# Review of a nanobody design against bacterial cytidine deaminase

Target, bacterial cytidine deaminase: MIERFEPLLEAARAVTGEFPLSPDGLSAGGVGAAILTAGGNVYTGICIDVSCGIGFCAEHAAIAEMLKHRETQIVAVVAVCEEGVLPPCGRCREFMMQIDRRNADAEVMVAEDTVVKLGSLLPFYWNG

Starting nanobody, numbered sequentially along the chain like the target: EVQLQESGGGLVQAGGSLRLSCAASGRTDSIAKMGWFRQAPGKEREFVAEIIFLLDPTYYADSVKGRFTISRDNAKNTVYLQMNSLKPEDTAVYYCAANRRGSEEYDYWGQGTQVTVSS

This is the structural model for those sequences.
């Protein structure tokens, strides 16, 4: 456990908790995410697990909130489920990079004892 | 309402060191980050350094990297700027600034403290 990330982990955990949506096995909240911005603000989000390509990751929801407040620069991001820390999926890595190229320097917690820079998780950005 | 008070400025010889302090008071729970700016006579105010209150990441202007260090004392709502290897071009009024939560821009400013570096 990297101690300095504990407050961001607590923010992500506070929103995490799977709950049913439709009686047909669809759910939300199994993954929670928290993003610290260069403005010093924290935004959180939960995943939405629905069919037909509609659902999205917890990081997407947190990013949408961040963008609503006109912030684009990410300092750190974490996502958690009941079992622990989850690395971002490929779409989330791409999403964060497309928002602001400075996000290559964002710290991403990929395991409880491991923090890396986003740029190392997306070393060959599609546009250049 | 947040009030910022700088201290620690003064006269120092080139190559010397100074430590600036900025104490925040009032509604400090609304502060997300603090930083230092400086303004030399006849020049525009320029960014020097900042620290974000969560995870304590720090950022510096290129002109001061490796020489200046920003830090904070969480218990005292105080931010410090350790300035080493000072040069005459570091001579300026140094301002402490803070942003409120939800803002990307600095909303609160101190009155400034003079730093003079003699050759």
């Amino acid at each position: 456990m990297i101690e300095r990330f504990e407050p961001l982990l607590e923010a992500a955990r506070a929103v995490t908790g799977e709950f049913p949506l439709s009686p047909d096995g669809l759910s939300a909240g199994g993954v929670g995410a928290a993003i610290l911005t260069a403005g010093g603000n924290v935004y959180t989000g939960i995943c939405i697990d629905v069919s037909c390509g509609i659902g999205f990751c917890a990081e997407h929801a947190a990013i949408a909130e961040m963008l609503k407040h006109r912030e684009t620069q990410i300092v750190a991001v974490v996502a958690v489920c009941e079992e622990g820390v989850l690395p971002p999926c490929g779409r989330c890595r791409e999403f964060m990079m497309q928002i602001d190229r400075r996000n290559a320097d964002a710290e991403v917690m990929v395991a409880e004892d491991t923090v890396v820079k986003l740029g190392s998780l997306l070393p060959f950005y599609w546009n250049g | 309402e947040v009030q910022l008070q700088e201290s620690g400025g003064g006269l120092v010889q080139a190559g010397g060191s100074l430590r600036l302090s900025c104490a925040a008071s009032g509604r400090t729970d609304s502060i997300a980050k603090m930083g230092w700016f400086r303004q030399a006579p006849g020049k525009e105010r320029e960014f020097v350094a900042e620290i974000i209150f969560l995870l304590d990441p720090t950022y510096y202007a290129d002109s001061v990297k490796g020489r200046f260090t920003i830090s904070r004392d969480n218990a005292k709502n105080t931010v410090y700027l350790q300035m080493n290897s000072l040069k005459p071009e570091d001579t300026a009024v140094y301002y402490c600034a803070a942003n409120r939560r939800g803002s990307e821009e600095y909303d609160y400013w101190g009155q400034g403290t003079q730093v003079t570096v003699s050759s």

All structures and binding changes below were predicted by computation, and none was measured.

## 1. Ala32 and Gly102

Replacing alanine 32 with glutamine and glycine 102 with aspartate gave weaker predicted binding than the starting design, which stayed the lead. Ala32 in CDR1 had rested against target Gly40, and the backbone of Gly102 in CDR3 had hydrogen-bonded to target Asn41. The candidate could not be placed reliably. Either larger side chain may have crowded this close approach.

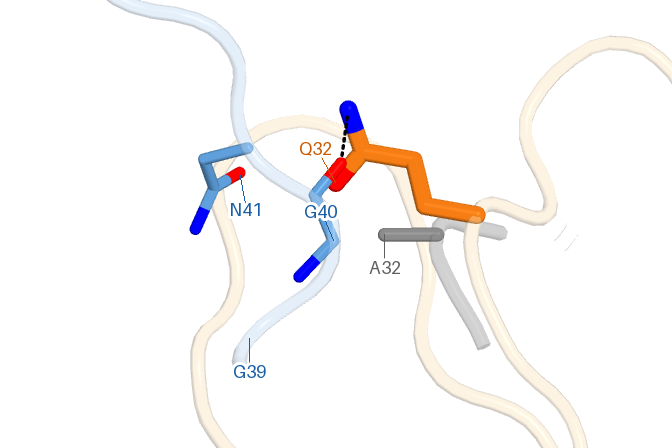
Alanine 32 to glutamine near target Gly39, Gly40 and Asn41, with the old side chain gray, the new one orange and target residues blue. Only one of the repeated predictions is pictured each time, with dashes for its possible hydrogen bonds; the description keeps to bonds found in a majority of the models.

## 2. Leu55 and Tyr59

Modeling suggested that, on changing leucine 55 to methionine and tyrosine 59 to arginine in CDR2, the binder gained affinity. Leu55 had touched target Phe5 and Leu36. The longer, flexible methionine also reached Arg4, Leu8 and Ala76, spanning a helix and neighboring strands. Tyr59 had only grazed target Val75, and Arg59 found no consistent partner, so methionine seemed the likelier contributor. Both replacements were carried forward.

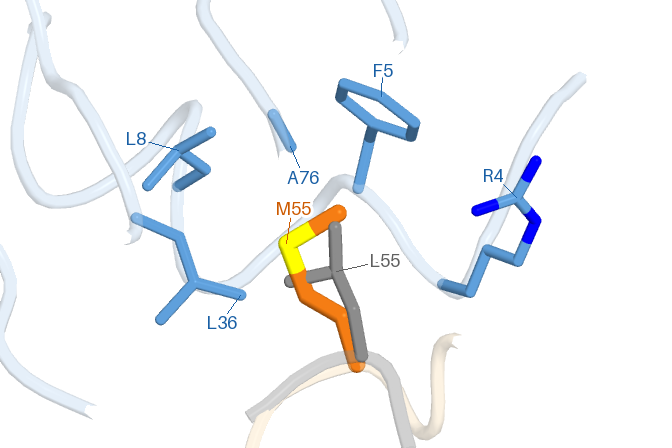
Leucine 55 to methionine among target Arg4, Phe5, Leu8, Leu36 and Ala76.

## 3. Lys33 and Met55

In this model, lysine 33 to arginine with methionine 55 to leucine left the binder much worse at binding than the current lead. Arg33 in CDR1 hydrogen-bonded to the backbone of target Ala38, which lysine had scarcely reached. Leu55, however, gave up target Arg4 and Ala76, and CDR3 lost backbone bonds to target Gly39 and Gln73. Leucine's shorter reach was a plausible cause, though it was not isolated.

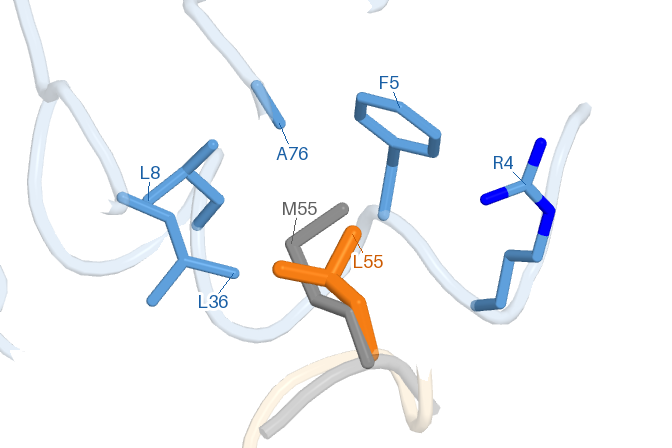
Methionine 55 to leucine among target Arg4, Phe5, Leu8, Leu36 and Ala76.

## 4. Met55 and Glu104

Introduced together, methionine 55 to phenylalanine and glutamate 104 to proline severely impaired predicted binding, and no dependable complex emerged. In the current lead, Glu104 in CDR3 hydrogen-bonded to the target loop at Thr72 and Gln73 and formed a salt bridge with target Arg102. Proline lacks those polar groups and constrains the backbone, while a rigid ring may not have fitted methionine's space.

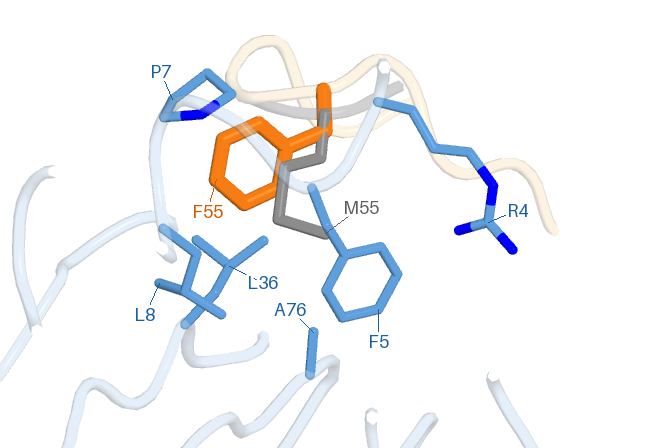
Methionine 55 to phenylalanine near target Arg4, Phe5, Pro7, Leu8, Leu36 and Ala76.

## 5. Leu54

The leucine 54 to isoleucine candidate was expected to bind more strongly, and it became the current lead. This CDR2 side chain kept target Leu36 and exchanged Pro7 on the helix for Val42 on a strand, while binder Ile52 lost target Val75. Branching nearer the backbone may have suited the strand surface, but the contacts did not clearly explain the gain.

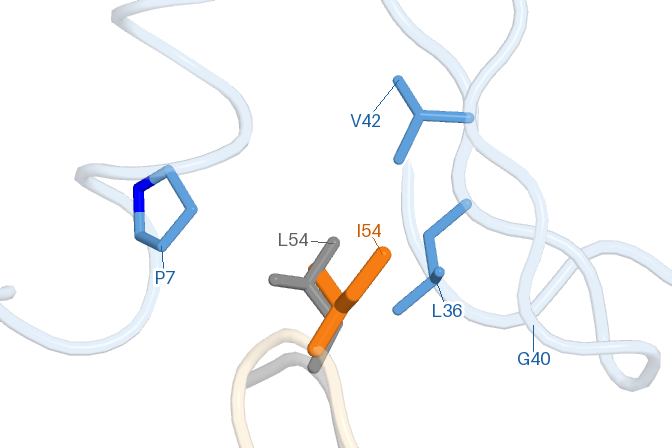
Leucine 54 to isoleucine beside target Pro7, Leu36, Gly40 and Val42.

## 6. Ile52

Modeling suggested that, with isoleucine 52 changed to valine, the binder lost much of its affinity. Ile52 in CDR2 had lain against target Ala38, and with valine the model found no trustworthy arrangement. Valine is just one carbon smaller, so side-chain reach presumably mattered here.

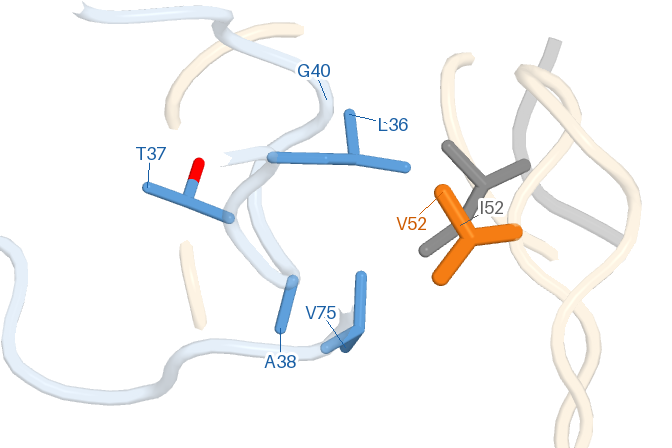
Isoleucine 52 to valine near target Leu36, Thr37, Ala38, Gly40 and Val75.

## 7. Lys33 and Pro57

Lysine 33 to arginine with proline 57 to tyrosine appeared, in the model, to make a better binder. Pro57 in CDR2 had touched only target Val75. Tyrosine also covered Arg4, Phe5, Leu36 and Ala76 and hydrogen-bonded to Arg4 and Glu107, as suits a ring with a polar tip on a greasy patch with charged edges. Arg33 settled against target Ala38, and binder Ile52 moved onto Leu36 and Val75.

Both replacements joined the current lead. Since Arg33 had also been part of candidate 3, it was evidently tolerable, at least in this setting.

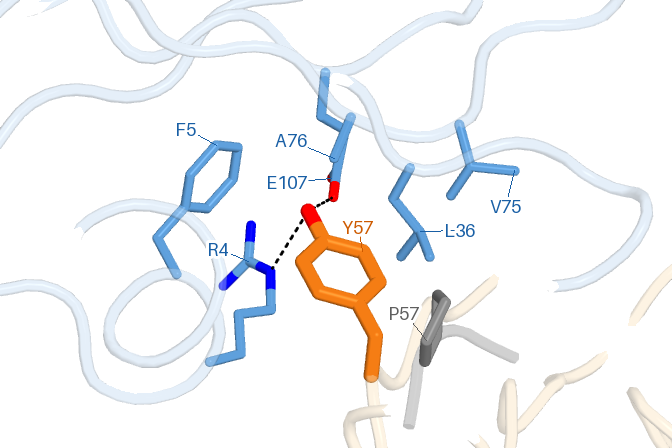
Proline 57 to tyrosine among target Arg4, Phe5, Leu36, Val75, Ala76 and Glu107.

## 8. Ile52 and Thr58

Changing isoleucine 52 to tyrosine and threonine 58 to tyrosine had little effect on predicted binding, and neither was kept. Tyr52 retained target Leu36 and Val75 and added Ala38. Tyr58 leaned on target Arg4, which threonine had only brushed. CDR2 apparently had room for both rings, but the extra contact brought no net benefit.

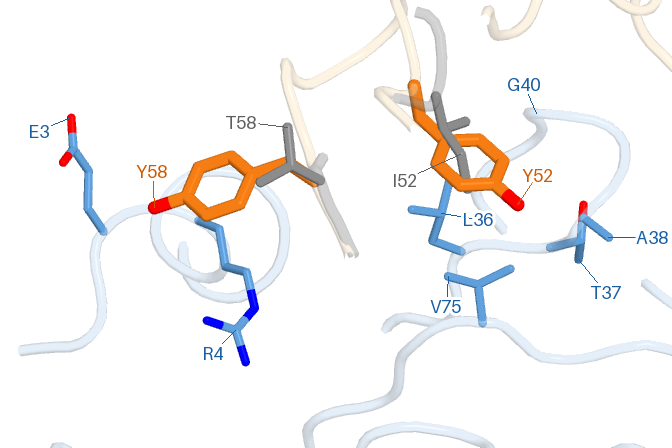
Isoleucine 52 to tyrosine and threonine 58 to tyrosine, with target Arg4, Leu36, Ala38 and Val75 among the residues drawn.

## 9. Glu104

The glutamate 104 to tyrosine candidate was expected to bind more weakly than the current lead. Tyrosine lay against target Arg70 and Glu71, giving up the hydrogen bonds to Thr72 and Gln73 and the salt bridge to Arg102. The binder also repositioned, and its Tyr57 left target Arg4. The ring apparently did not make up for the polar network, even though glutamate had sat near the like charge of target Asp100.

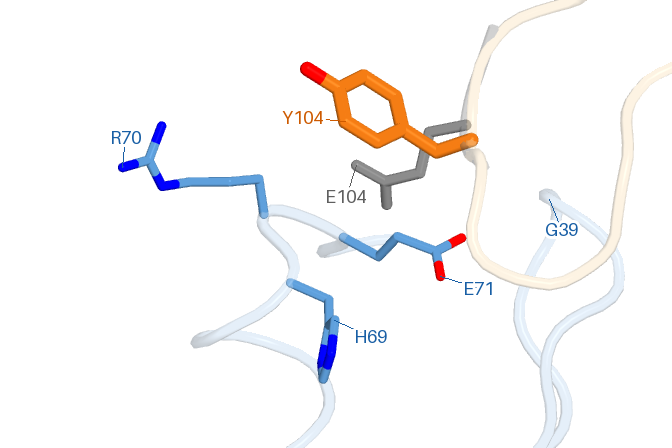
Glutamate 104 to tyrosine near target His69, Arg70 and Glu71, with the old binder overlaid on the new pose.

## 10. Ile52

Modeling suggested a large loss of affinity when isoleucine 52 to valine was tried in the current lead, now carrying Arg33 and Tyr57. Valine held target Leu36 but missed Val75, and binder Met55 lost target Pro7 and Val42. Together with candidate 6 and the tolerated tyrosine, this implied that position 52 needed a minimum size.

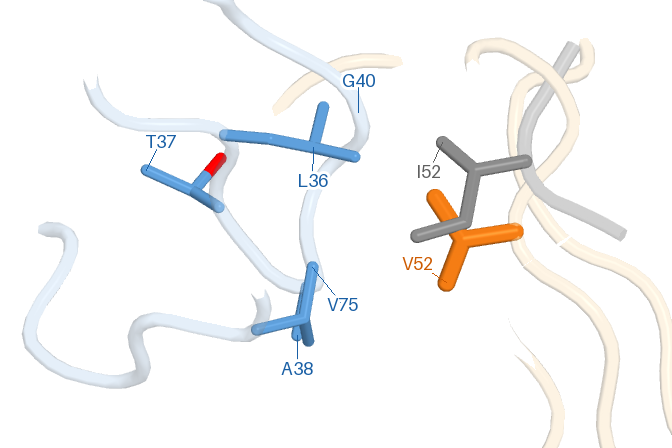
Isoleucine 52 to valine beside target Leu36, Thr37, Ala38, Gly40 and Val75.

## 11. Gly102 and Ser103

In this model, glycine 102 to glutamine with serine 103 to alanine left the binder far worse at binding. Gly102 had bonded backbone to backbone with target Gly39. The Gln102 backbone bonded to Asn41 instead, and the binder sat differently. Position 103 made only glancing contact either way. Glycine's small size or backbone freedom may have been needed, although here, as in candidate 1, it was not changed alone.

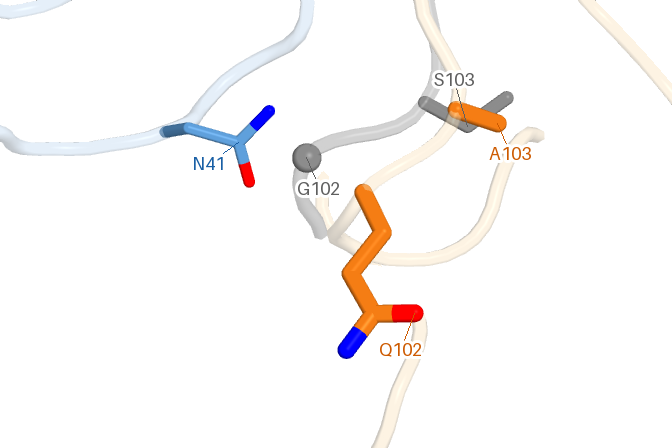
Glycine 102 to glutamine and serine 103 to alanine near target Asn41, with the old binder overlaid on the new pose.

## 12. Tyr57 and Glu104

Tyrosine 57 to isoleucine, combined with glutamate 104 to asparagine, sharply impaired predicted binding. Ile57 kept only target Val75 and could not hydrogen-bond to Arg4 or Glu107. The shorter, neutral Asn104 touched only target Glu71, and the binder changed position. Polar links were lost at both sites, so their shares in the decline could not be separated.

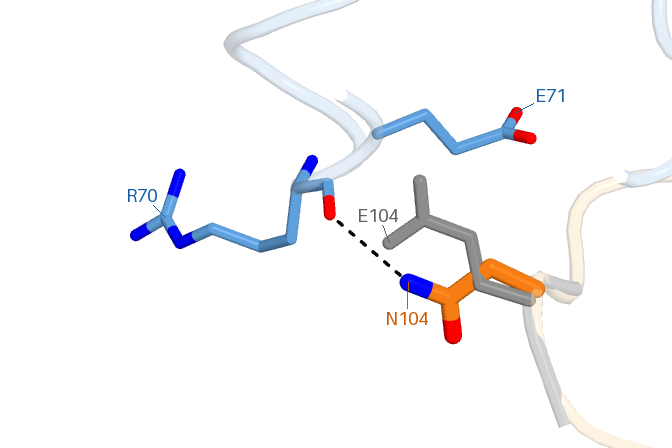
Glutamate 104 to asparagine near target Arg70 and Glu71, with the old binder overlaid on the new pose.

## 13. Arg101

The arginine 101 to asparagine candidate was expected to bind far more weakly than the current lead. Arg101 in CDR3 had lain along target Asn41, whereas asparagine only skimmed Gly40 and Asn41. As the binder moved, its Arg33 lost target Ala38 and its Met55 lost Pro7 and Val42. Arginine's long side chain may have braced the whole arrangement.

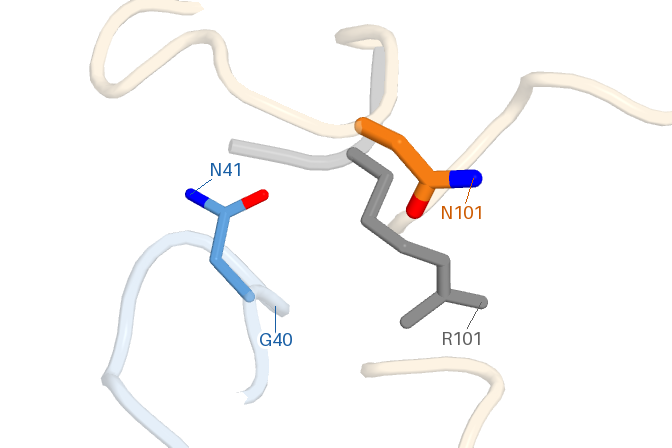
Arginine 101 to asparagine beside target Gly40 and Asn41, with the old binder overlaid on the new pose.

## 14. Arg59 and Glu104

Modeling suggested that, with arginine 59 to tyrosine and glutamate 104 to lysine, the binder roughly retained its affinity. Arg59 had by then come to touch target Val75 and Glu107 and bond to the backbone of target Asp105, while tyrosine only grazed Val75. Lys104 met just target Glu71 in a shifted complex.

The contacts did not explain why these losses were tolerated, though lysine's charge might have suited the acidic Glu71. Glu104 was thus not indispensable, but the current lead was unchanged.

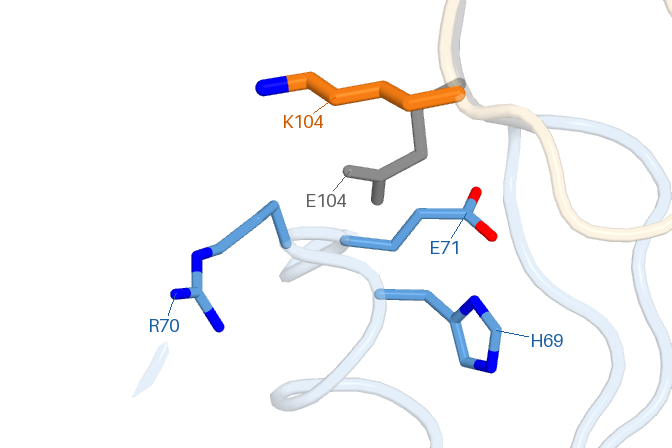
Glutamate 104 to lysine near target His69, Arg70 and Glu71, with the old binder overlaid on the new pose.

## 15. Tyr57

In this model, tyrosine 57 to phenylalanine made the binder much worse at binding. Removing only the hydroxyl cost the hydrogen bonds to target Arg4 and Glu107. The ring touched Val75 and Glu107 but lost Arg4, Phe5, Leu36 and Ala76. The hydroxyl probably both supplied bonds and held the ring over the hydrophobic patch.

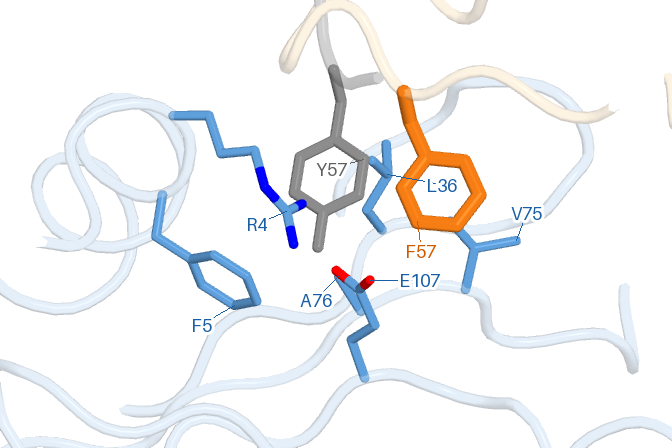
Tyrosine 57 to phenylalanine among target Arg4, Phe5, Leu36, Val75, Ala76 and Glu107.

## 16. Ile54 and Glu105

Isoleucine 54 to phenylalanine, together with glutamate 105 to glutamine, improved predicted binding. Ile54 had been left touching only target Val42, and the larger ring added Pro7, Leu8 and Leu36. Its neighbor Met55 traded target Leu8 and Val42 for Phe5 and Leu36. In CDR3, Gln105 gave up glutamate's salt bridge to target Arg102 and had no stable partner. Fuller hydrophobic packing was the likelier explanation, though untested alone, and both replacements entered the current lead.

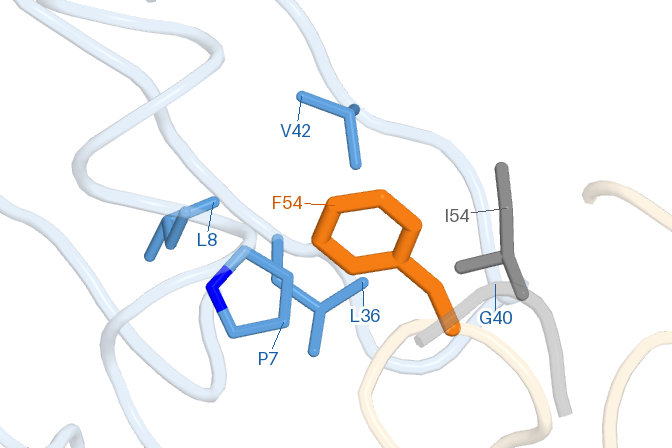
Isoleucine 54 to phenylalanine among target Pro7, Leu8, Leu36, Gly40 and Val42.

## 17. Arg33 and Arg101

The candidate with arginine 33 to histidine and arginine 101 to lysine was expected to bind much more weakly than the current lead. The arginines had hydrogen-bonded to the target backbone at Ala38 and Gly40, respectively. His33 merely touched Gly39, and Lys101 kept only its contact with Asn41. Binder Tyr57 also lost its bonds to target Val75 and Glu107. Arginine's reach and multiple hydrogen-bond donors probably suited this exposed backbone, at one or both positions.

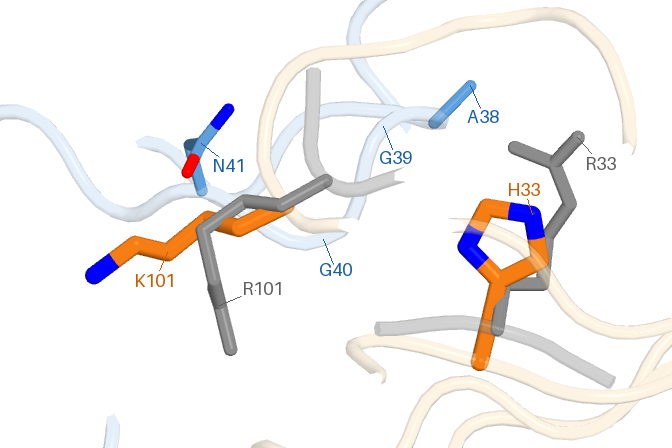
Arginine 33 to histidine and arginine 101 to lysine beside target Ala38, Gly39, Gly40 and Asn41.

## 18. Phe54

Modeling suggested that, on changing phenylalanine 54 to tyrosine, the binder kept about the same affinity. Tyrosine retained target Pro7, Leu36 and Val42 and added a hydrogen bond to the Pro7 backbone, but lost Leu8. The gain and loss may have offset each other, and Phe54 was kept.

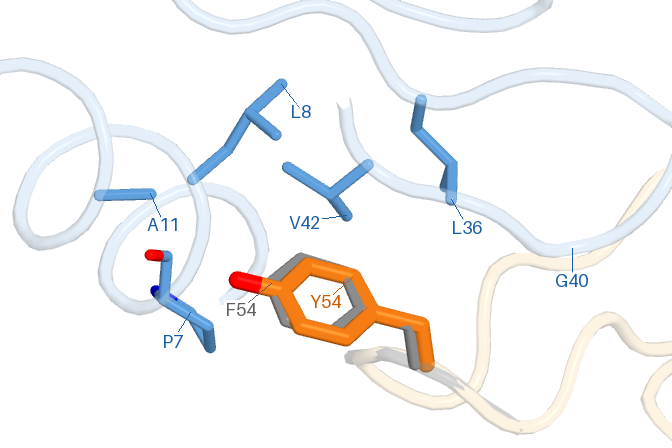
Phenylalanine 54 to tyrosine among target Pro7, Leu8, Ala11, Leu36, Gly40 and Val42.

## What the predictions favored for this target

Candidate 16 was the best overall, with a confidently modeled interface and far stronger predicted binding than the starting nanobody. It carried Arg33, Phe54, Met55, Tyr57, Arg59 and Gln105 as replacements.

Final sequence: EVQLQESGGGLVQAGGSLRLSCAASGRTDSIARMGWFRQAPGKEREFVAEIIFFMDYTRYADSVKGRFTISRDNAKNTVYLQMNSLKPEDTAVYYCAANRRGSEQYDYWGQGTQVTVSS

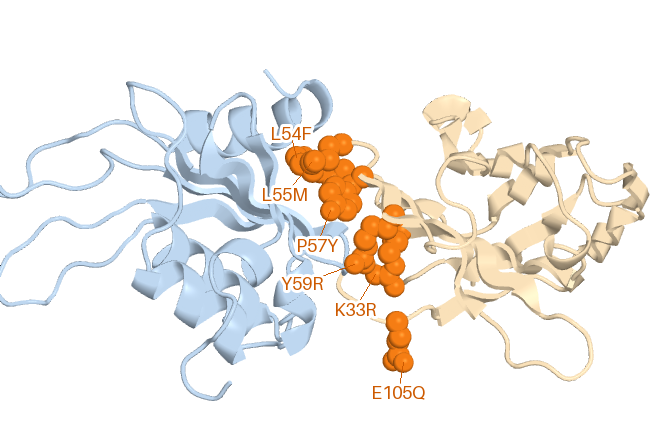
The final complex, with the target pale blue, the binder pale orange and side chains that differ from the start as orange spheres.

The predictions favored a CDR2 that filled the hydrophobic surface formed by target Phe5, Pro7, Leu8, Leu36, Val42 and Val75. That meant isoleucine or a larger residue at binder position 52, an aromatic ring at 54, flexible methionine at 55 and tyrosine at 57, whose hydroxyl could bond to the polar rim at target Glu107.

Along target Ala38 to Asn41, they favored backbone hydrogen bonds from binder Arg33, Asn99, Arg101 and Gly102, with small residues kept at 32 and 102. Binder Glu104 linked CDR3 to target Thr72, Gln73 and Arg102, although a candidate with lysine there and Tyr59 did about as well.

The clearest replacements to avoid, each unfavorable alone in the model, were valine at binder position 52, phenylalanine at 57, asparagine at 101 and tyrosine at 104. Replacing Met55, enlarging Ala32 or Gly102, and introducing His33 or Lys101 were also disfavored, but only on evidence from paired replacements.